Scientist: The target is the ribonuclease P protein component from Candidatus Yanofskybacteria: MALPLKNRLKTERDFKNVFRKGKTVSSGLLFCKILQKELAASRFGFIVPARKFPLAVGRNKIKRILSEAVLAELPNIREGWDIIVGLQDKHKNREELIADLVKVLRKAGLIK

The starting binder is a nanobody, numbered sequentially along its chain: EVQLVESGGGLVQAGGSLRLSCVASGITVRDRVMAWYRQPPGNERDWVATITPDFTLYADSVKGRFTVSRDNAKNTLYLQMNSLEPEDTATYYCWDFETDIWGQGTLVTVSS

Structure prediction before any mutation:
Amino acid sequence: MALPLKNRLKTERDFKNVFRKGKTVSSGLLFCKILQKELAASRFGFIVPARKFPLAVGRNKIKRILSEAVLAELPNIREGWDIIVGLQDKHKNREELIADLVKVLRKAGLIK
Amino acid sequence: EVQLVESGGGLVQAGGSLRLSCVASGITVRDRVMAWYRQPPGNERDWVATITPDFTLYADSVKGRFTVSRDNAKNTLYLQMNSLEPEDTATYYCWDFETDIWGQGTLVTVSS
Repeated sequence: MALPLKNRLKTERDFKNVFRKGKTVSSGLLFCKILQKELAASRFGFIVPARKFPLAVGRNKIKRILSEAVLAELPNIREGWDIIVGLQDKHKNREELIADLVKVLRKAGLIK
Repeated sequence: EVQLVESGGGLVQAGGSLRLSCVASGITVRDRVMAWYRQPPGNERDWVATITPDFTLYADSVKGRFTVSRDNAKNTLYLQMNSLEPEDTATYYCWDFETDIWGQGTLVTVSS
């Protein structure tokens, strides 16, 4: 099940704001750039490097895995943030990726 | 060990052009999320531009004047700066999203 529209970073302007003002946090295979906003649902954008995943279909699969993991954790994630999540290459499996997602969000102070 | 080394800064008259280089080691620049930031004298670091595998984003203040590109053979990220203005005076930094590594910066001074 995909993230609801209210939880997606979708526009060029949204990404620009996070890059302009956001703070970077990293852990494991993942790192994120986070920007606090006024009271609103948290929104997520995903970036996957083409070096490990040269075909767009492969990158979209990874983005889907991360998006589904965020959806599953959403009740435990603080509201009021715009978040870009980036993947380093060399993940081994889906479970490792999901575990690192939770770790980087916790390190960023985004888990309740 | 990741290092980013910027070069190409200098003194230039308003209306002029410069091309900055960021030579990477320990990573390849191909298809990575990388950015240029600048720090005007006495001010906070400002975002300039970000390049991703899927898109390139520019701050409104530089859009149409600056262009980010990469040369994968030379493992180098470029910032082409045209129509320079005194407000573009800053130390320019190259940044890698995945590692959160910054270069040492290169100074650009634009005189009127």

Colleague: Every structure and effect discussed here is predicted, and none rests on a binding measurement.

Scientist: The first round pairs Thr52→Ile in the binder's CDR2 loop with Glu98→Ser in CDR3. What happens?

Colleague: Thr52 only grazes target Ile47, while Glu98 lies against target Phe31 and Gln88. Computed binding goes down sharply, and no reliable binding arrangement emerges. Serine may be too short to replace the glutamate, or isoleucine may crowd its site, but the two effects cannot be separated.

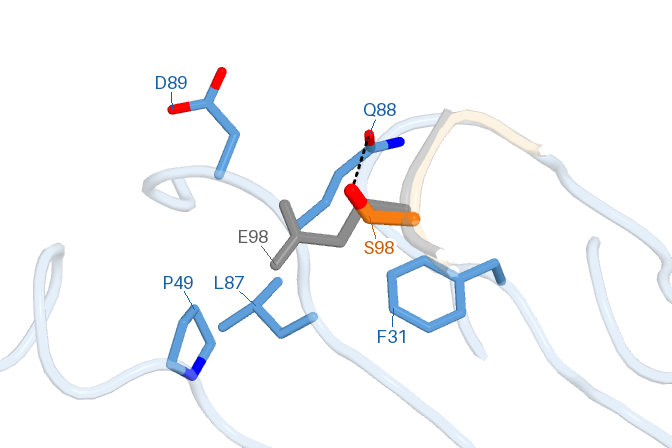
Glu98→Ser is shown with the old side chain in gray, the new one in orange and target residues, including Phe31 and Gln88, in blue. The close-ups each come from a single predicted structure, whose polar contacts are dashed; the text goes by what most predictions agree on, which may be fewer bonds.

Scientist: What about Leu57→Gly in CDR2?

Colleague: Leu57 rests on a target helix, touching Glu12, Phe15, Lys16 and Phe19. The mutation is predicted to be strongly deleterious, leaving the binder's placement uncertain. Glycine has no side chain, so it probably uncovers the two aromatic rings and loosens the binder's backbone.

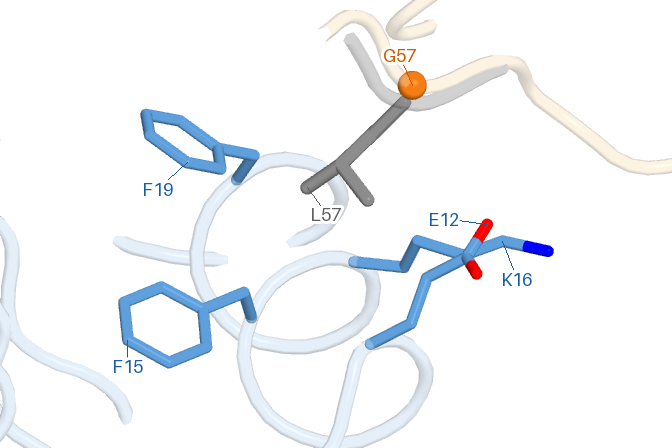
Leu57→Gly is overlaid on the parent's pose beside target Glu12, Phe15, Lys16 and Phe19.

Scientist: How does Phe97→Ala in CDR3 fare?

Colleague: Phe97 sits on the target's strands at Phe31, Cys32 and Gly86. Predicted affinity decreases greatly. There is no dependable model of the complex, but a methyl group presumably leaves most of the ring's space empty.

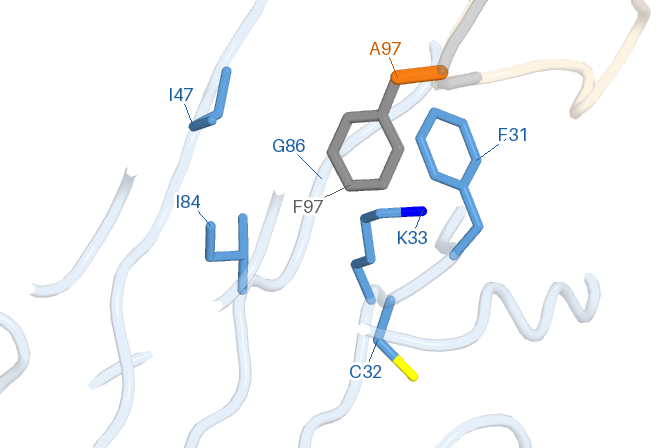
Phe97→Ala is overlaid on the parent's pose near target Phe31, Cys32 and Gly86.

Scientist: And Arg32→Asp in CDR1 with Tyr58→Phe in CDR2?

Colleague: Arg32 holds a positive charge near target Arg51, and Tyr58 hydrogen-bonds through its backbone to target Lys16. The variant underperforms badly in silico and cannot be placed with confidence. The old contacts don't explain this, since aspartate should relieve the repulsion and phenylalanine retains the backbone groups.

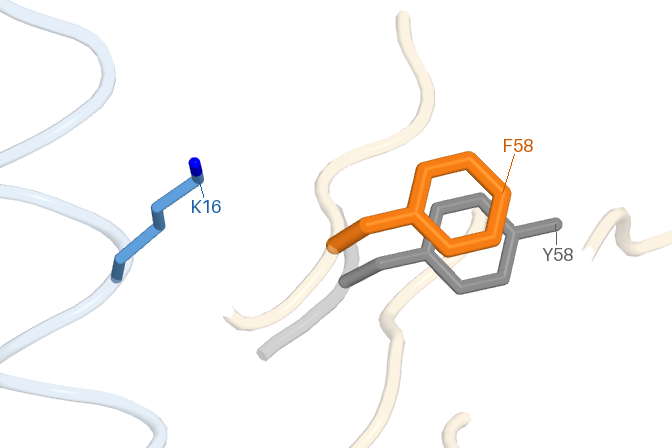
Tyr58→Phe appears beside target Lys16.

Scientist: Next come Phe55→Leu in CDR2 and Thr99→Asp in CDR3. What do they do?

Colleague: Phe55 contacts target Phe15, and Thr99 just brushes target Phe31. Together the mutations are predicted to be highly deleterious, with no trustworthy contacts to inspect. Losing contact between aromatic rings could be responsible, as could putting a charge near a nonpolar surface.

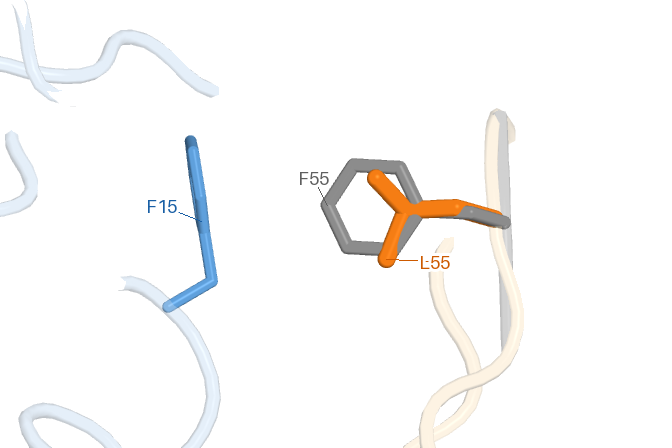
Phe55→Leu is drawn with target Phe15.

Scientist: What if that position changes alone, as Phe55→Tyr?

Colleague: The contact at stake is again with target Phe15. Computed binding goes down steeply, and the pose is uncertain. Tyrosine adds only a hydroxyl, which suggests that the site lacks either room or a hydrogen-bond partner for it.

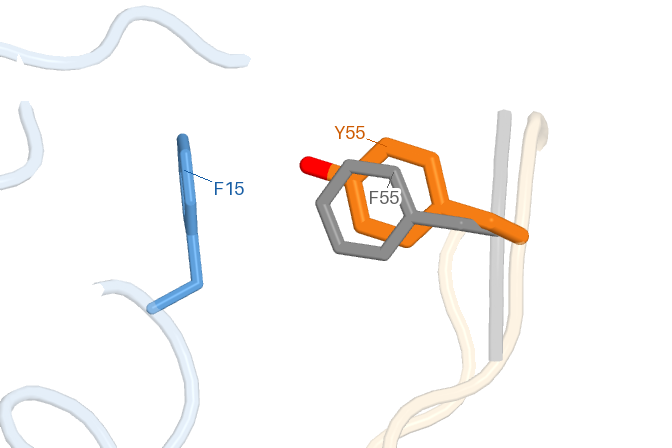
Phe55→Tyr is shown next to target Phe15.

Scientist: What does Thr50→Trp in CDR2 do?

Colleague: Thr50 lies against target Phe19. This round brings a large decrease in predicted affinity and no convincing complex. Tryptophan is probably too bulky here, since binder Val33, Trp47 and Leu57 already surround the same target residue.

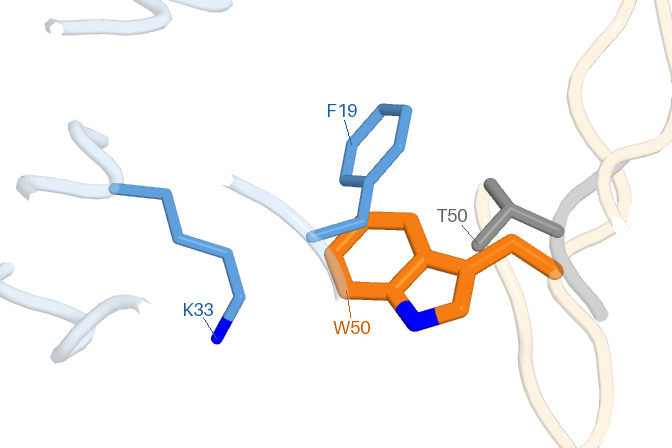
Thr50→Trp appears with target Phe19 and Lys33.

Scientist: How about Asp100→Ser in CDR3?

Colleague: Asp100 touches Thr24 on a target strand. The variant underperforms in silico, though less severely than the earlier ones. Its placement is unresolved, but the shorter serine may reach Thr24 less well.

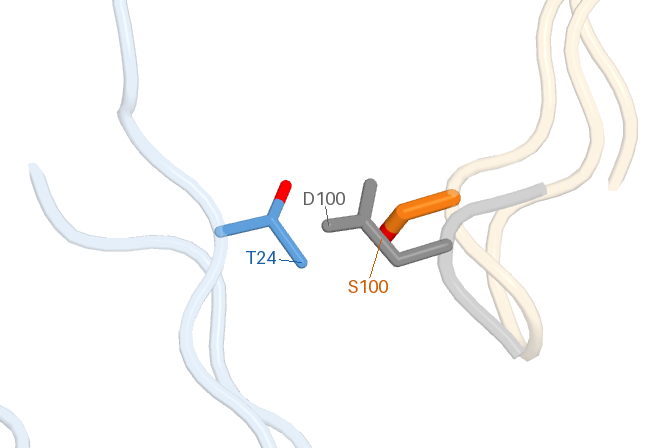
Asp100→Ser is drawn beside target Thr24.

Scientist: What comes of Asp31→Glu and Arg32→Met, both in CDR1?

Colleague: Asp31 rests on Ala50 in a target loop, and Arg32 is near the similarly charged target Arg51. Computed binding goes down, without a reliable pose. Any relief of repulsion may be outweighed by the longer side chain at position 31, or arginine may have a role the contacts don't reveal.

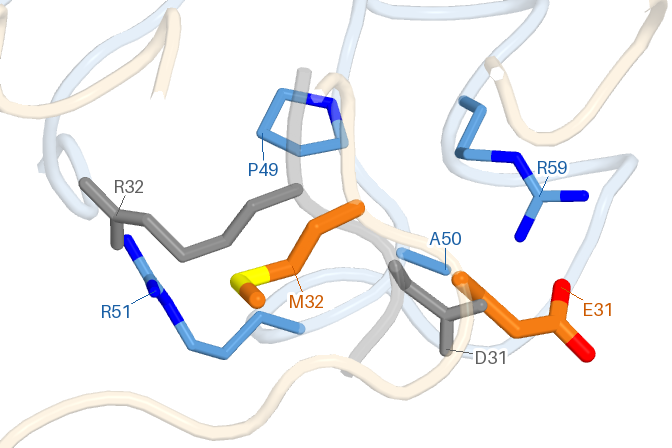
Asp31→Glu and Arg32→Met are shown with target Pro49, Ala50, Arg51 and Arg59.

Scientist: And Val33→Leu in CDR1 together with Asp100→Asn?

Colleague: Val33 touches target Phe19 and Ile47, while Asp100 meets target Thr24. The pair is predicted to be strongly deleterious, and the new contacts are unclear. Leucine is longer and branches farther from the backbone, so it may fit poorly, although this round doesn't isolate it.

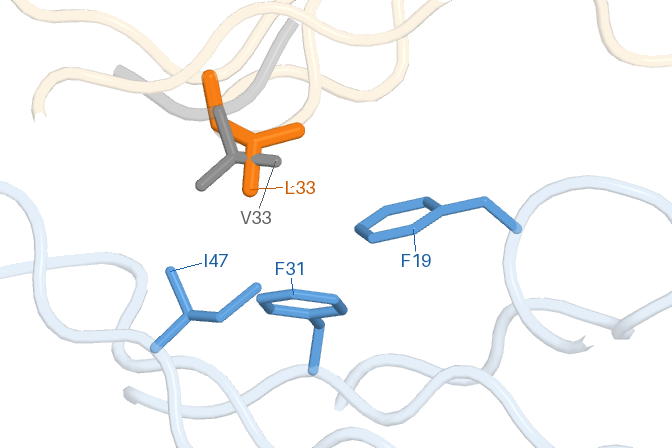
Val33→Leu appears among target Phe19, Phe31 and Ile47.

Scientist: What is the effect of Phe97→Leu?

Colleague: The original ring covers target Phe31, Cys32 and Gly86. Predicted affinity decreases sharply, so the starting design is still the parent sequence. No firm pose emerges, but with alanine also disfavored, the site appears to need a broad, flat side chain as well as a nonpolar one.

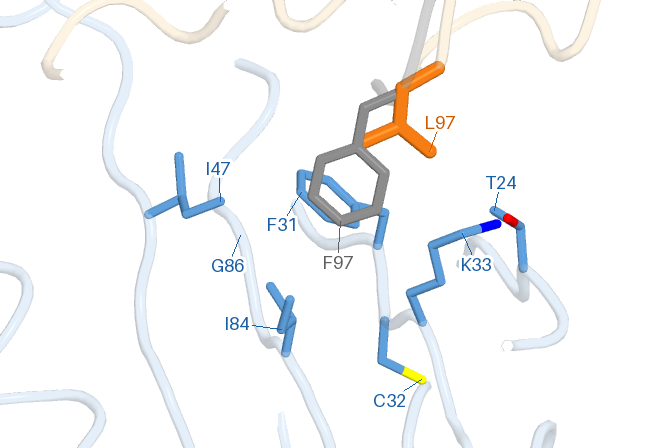
Phe97→Leu is drawn with target residues including Phe31, Cys32, Lys33 and Gly86.

Scientist: What about combining Asp31→Gly, Tyr58→Ile and Asp100→Asn?

Colleague: Asp31 contacts target Ala50, the Tyr58 backbone bonds to target Lys16, and Asp100 touches target Thr24. Computed binding goes up greatly, and this variant becomes the parent sequence. Gly31 forms a backbone-to-backbone hydrogen bond with Ala50, while Ile58 and Asn100 keep their predecessors' contacts. Elsewhere, binder Thr52 settles against target Ile47, and binder Trp95 against target Phe19. Glycine's small size and flexibility may let CDR1 approach the target loop more closely, but the gain belongs to the three mutations jointly.

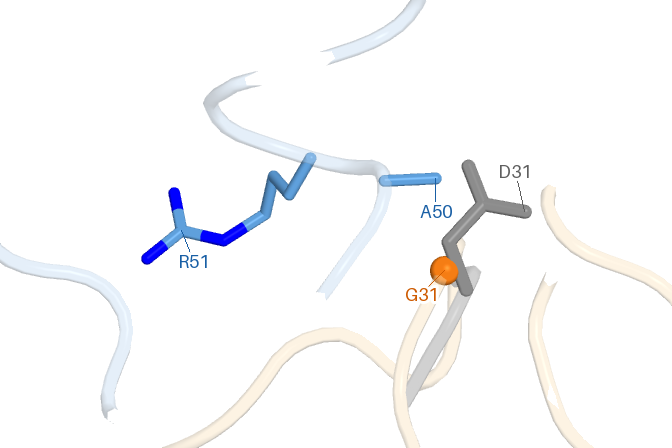
Asp31→Gly is shown beside target Ala50 and Arg51.

Scientist: How does Phe97→Val do in that background?

Colleague: Phe97 now touches target Phe31, Cys32, Lys33 and Ile84. Valine underperforms by a wide margin in silico, giving no dependable arrangement. Like alanine and leucine, it probably cannot cover the surface that the ring spans.

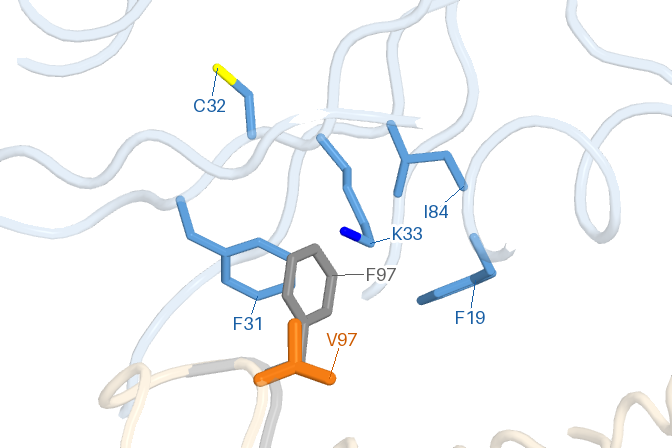
Phe97→Val appears with target Phe19, Phe31, Cys32, Lys33 and Ile84.

Scientist: And Val33→Thr?

Colleague: Val33 lies against target Phe19 and Ile47. The mutation is predicted to be beneficial and joins the parent sequence. Thr33 keeps both contacts, and binder Thr28 now rests against target Arg51. Threonine has nearly valine's shape, which probably preserves the fit, though the contacts don't show what its hydroxyl adds.

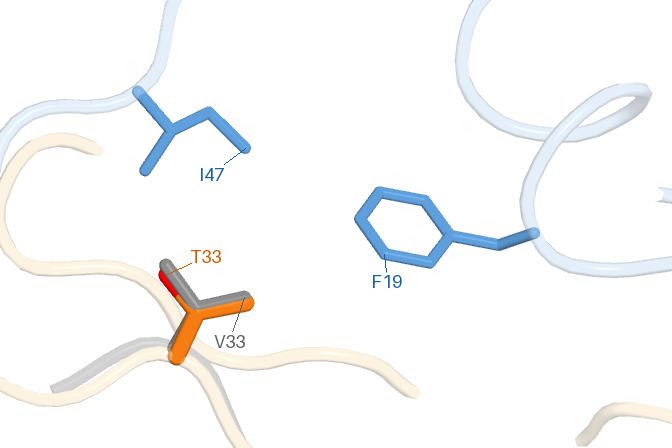
Val33→Thr is drawn with target Phe19 and Ile47.

Scientist: What follows from Thr28→Tyr in CDR1 and Asp54→Glu in CDR2?

Colleague: Thr28 contacts target Arg51, and Asp54 forms salt bridges with target Arg59 and Lys63. Predicted affinity increases, so both mutations enter the parent sequence. Tyr28 and Glu54 keep the same partners, while binder Thr33 loses touch with target Ile47. The ring may offer arginine a broader surface, or the longer acid may reach the positive charges more comfortably. Either could account for the gain.

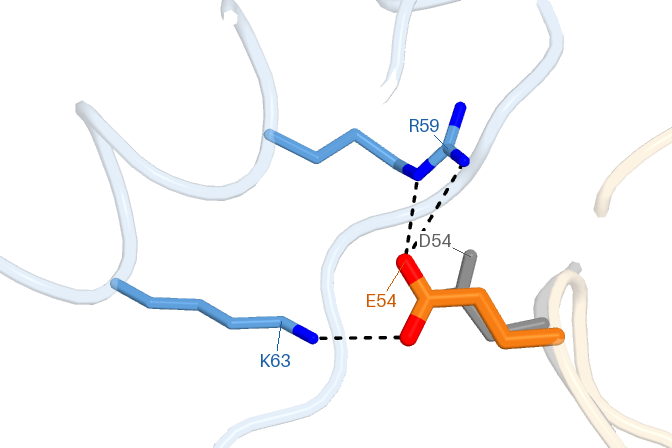
Asp54→Glu is shown with target Arg59 and Lys63.

Scientist: How do Tyr28→Thr, Thr33→Phe and Ile58→Tyr fare together?

Colleague: Tyr28 lies on target Arg51, Thr33 touches target Phe19, and the Ile58 backbone bonds to target Lys16. Computed binding goes down heavily, and the binder's position is in doubt. Phenylalanine may overfill a site suited to valine or threonine, in keeping with the leucine round, but the two reversions could also undo earlier gains.

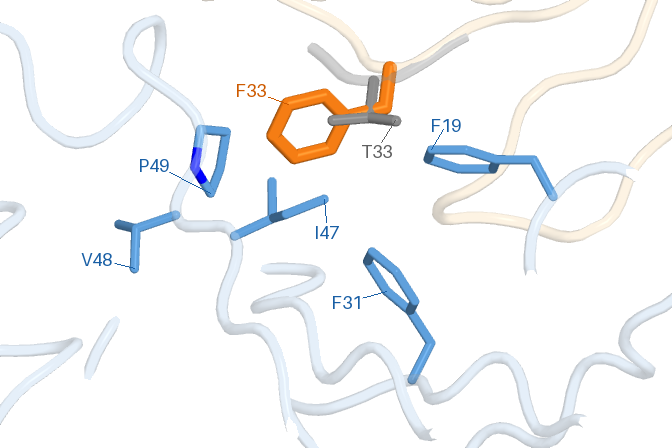
Thr33→Phe appears near target Phe19, Phe31, Ile47, Val48 and Pro49.

Scientist: What about Gly31→Ser, Pro53→Val and Phe97→Tyr, one in each CDR?

Colleague: Gly31 bonds to the backbone of target Ala50, and Pro53 rests on target Pro49 and Ala50. Phe97 contacts target Thr24, Phe31, Cys32, Lys33 and Ile84. The combination is predicted to be very deleterious and yields no credible pose. Serine could hinder the close backbone approach, valine could relax a loop that proline stiffens, or tyrosine could bury an unpaired hydroxyl.

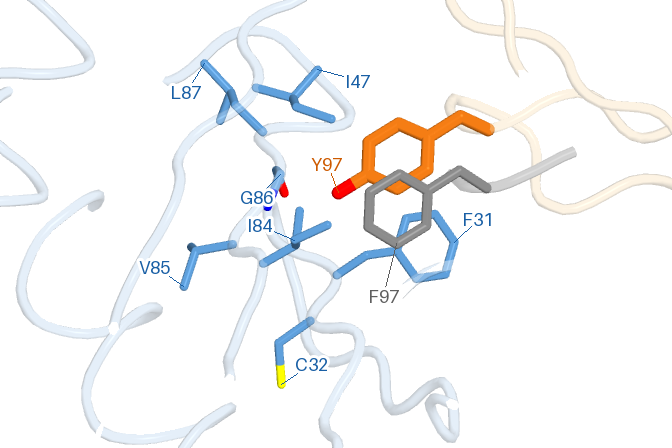
Phe97→Tyr is drawn with target residues including Phe31, Cys32, Ile47 and Ile84.

Scientist: Which design comes out best overall?

Colleague: The one carrying Thr28→Tyr, Asp31→Gly, Val33→Thr, Asp54→Glu, Tyr58→Ile and Asp100→Asn. It far outperforms the starting design in silico, and its interface is predicted with confidence.

Its sequence is: EVQLVESGGGLVQAGGSLRLSCVASGIYVRGRTMAWYRQPPGNERDWVATITPEFTLIADSVKGRFTVSRDNAKNTLYLQMNSLEPEDTATYYCWDFETNIWGQGTLVTVSS

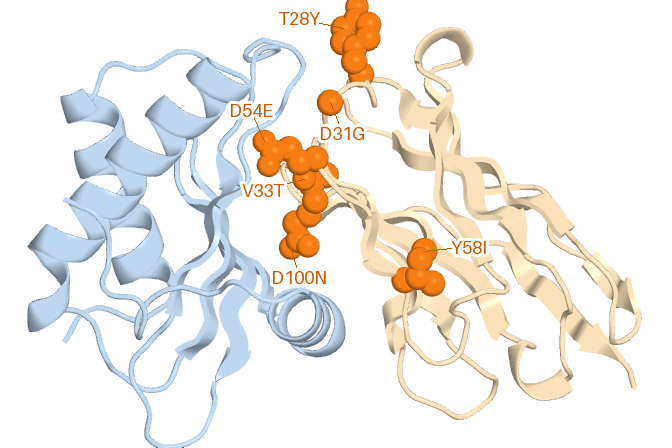
The whole final complex is shown with the target in pale blue, the binder in pale orange and side chains that differ from the start as orange spheres.

Scientist: So what does this target want from a binder?

Colleague: The predictions favor close-fitting cover for its aromatic residues. Binder Phe55 and Leu57 meet the helix bearing target Phe15 and Phe19, while binder Phe97 covers the strands around target Phe31. Single mutations support all three choices, along with a compact threonine at binder position 50. Binder Tyr37, Trp47 and Trp95 also contact target Phe19, but their importance is untested.

Around that core, the modelled interface favors a small, branched residue at binder position 33, with threonine ahead of valine. At position 100, aspartate or asparagine maintains contact with target Thr24. The best design also has Gly31 bonding to target Ala50, Tyr28 against target Arg51, an acidic Glu54 facing target Arg59 and Lys63, and the Ile58 backbone bonding to target Lys16. Support for those choices comes only from combined mutations.

The predictions argue against shrinking binder Leu57 or Phe97, adding a hydroxyl to Phe55, or placing tryptophan at position 50 or serine at position 100. Less certainly, they also discourage larger side chains at positions 31 and 33.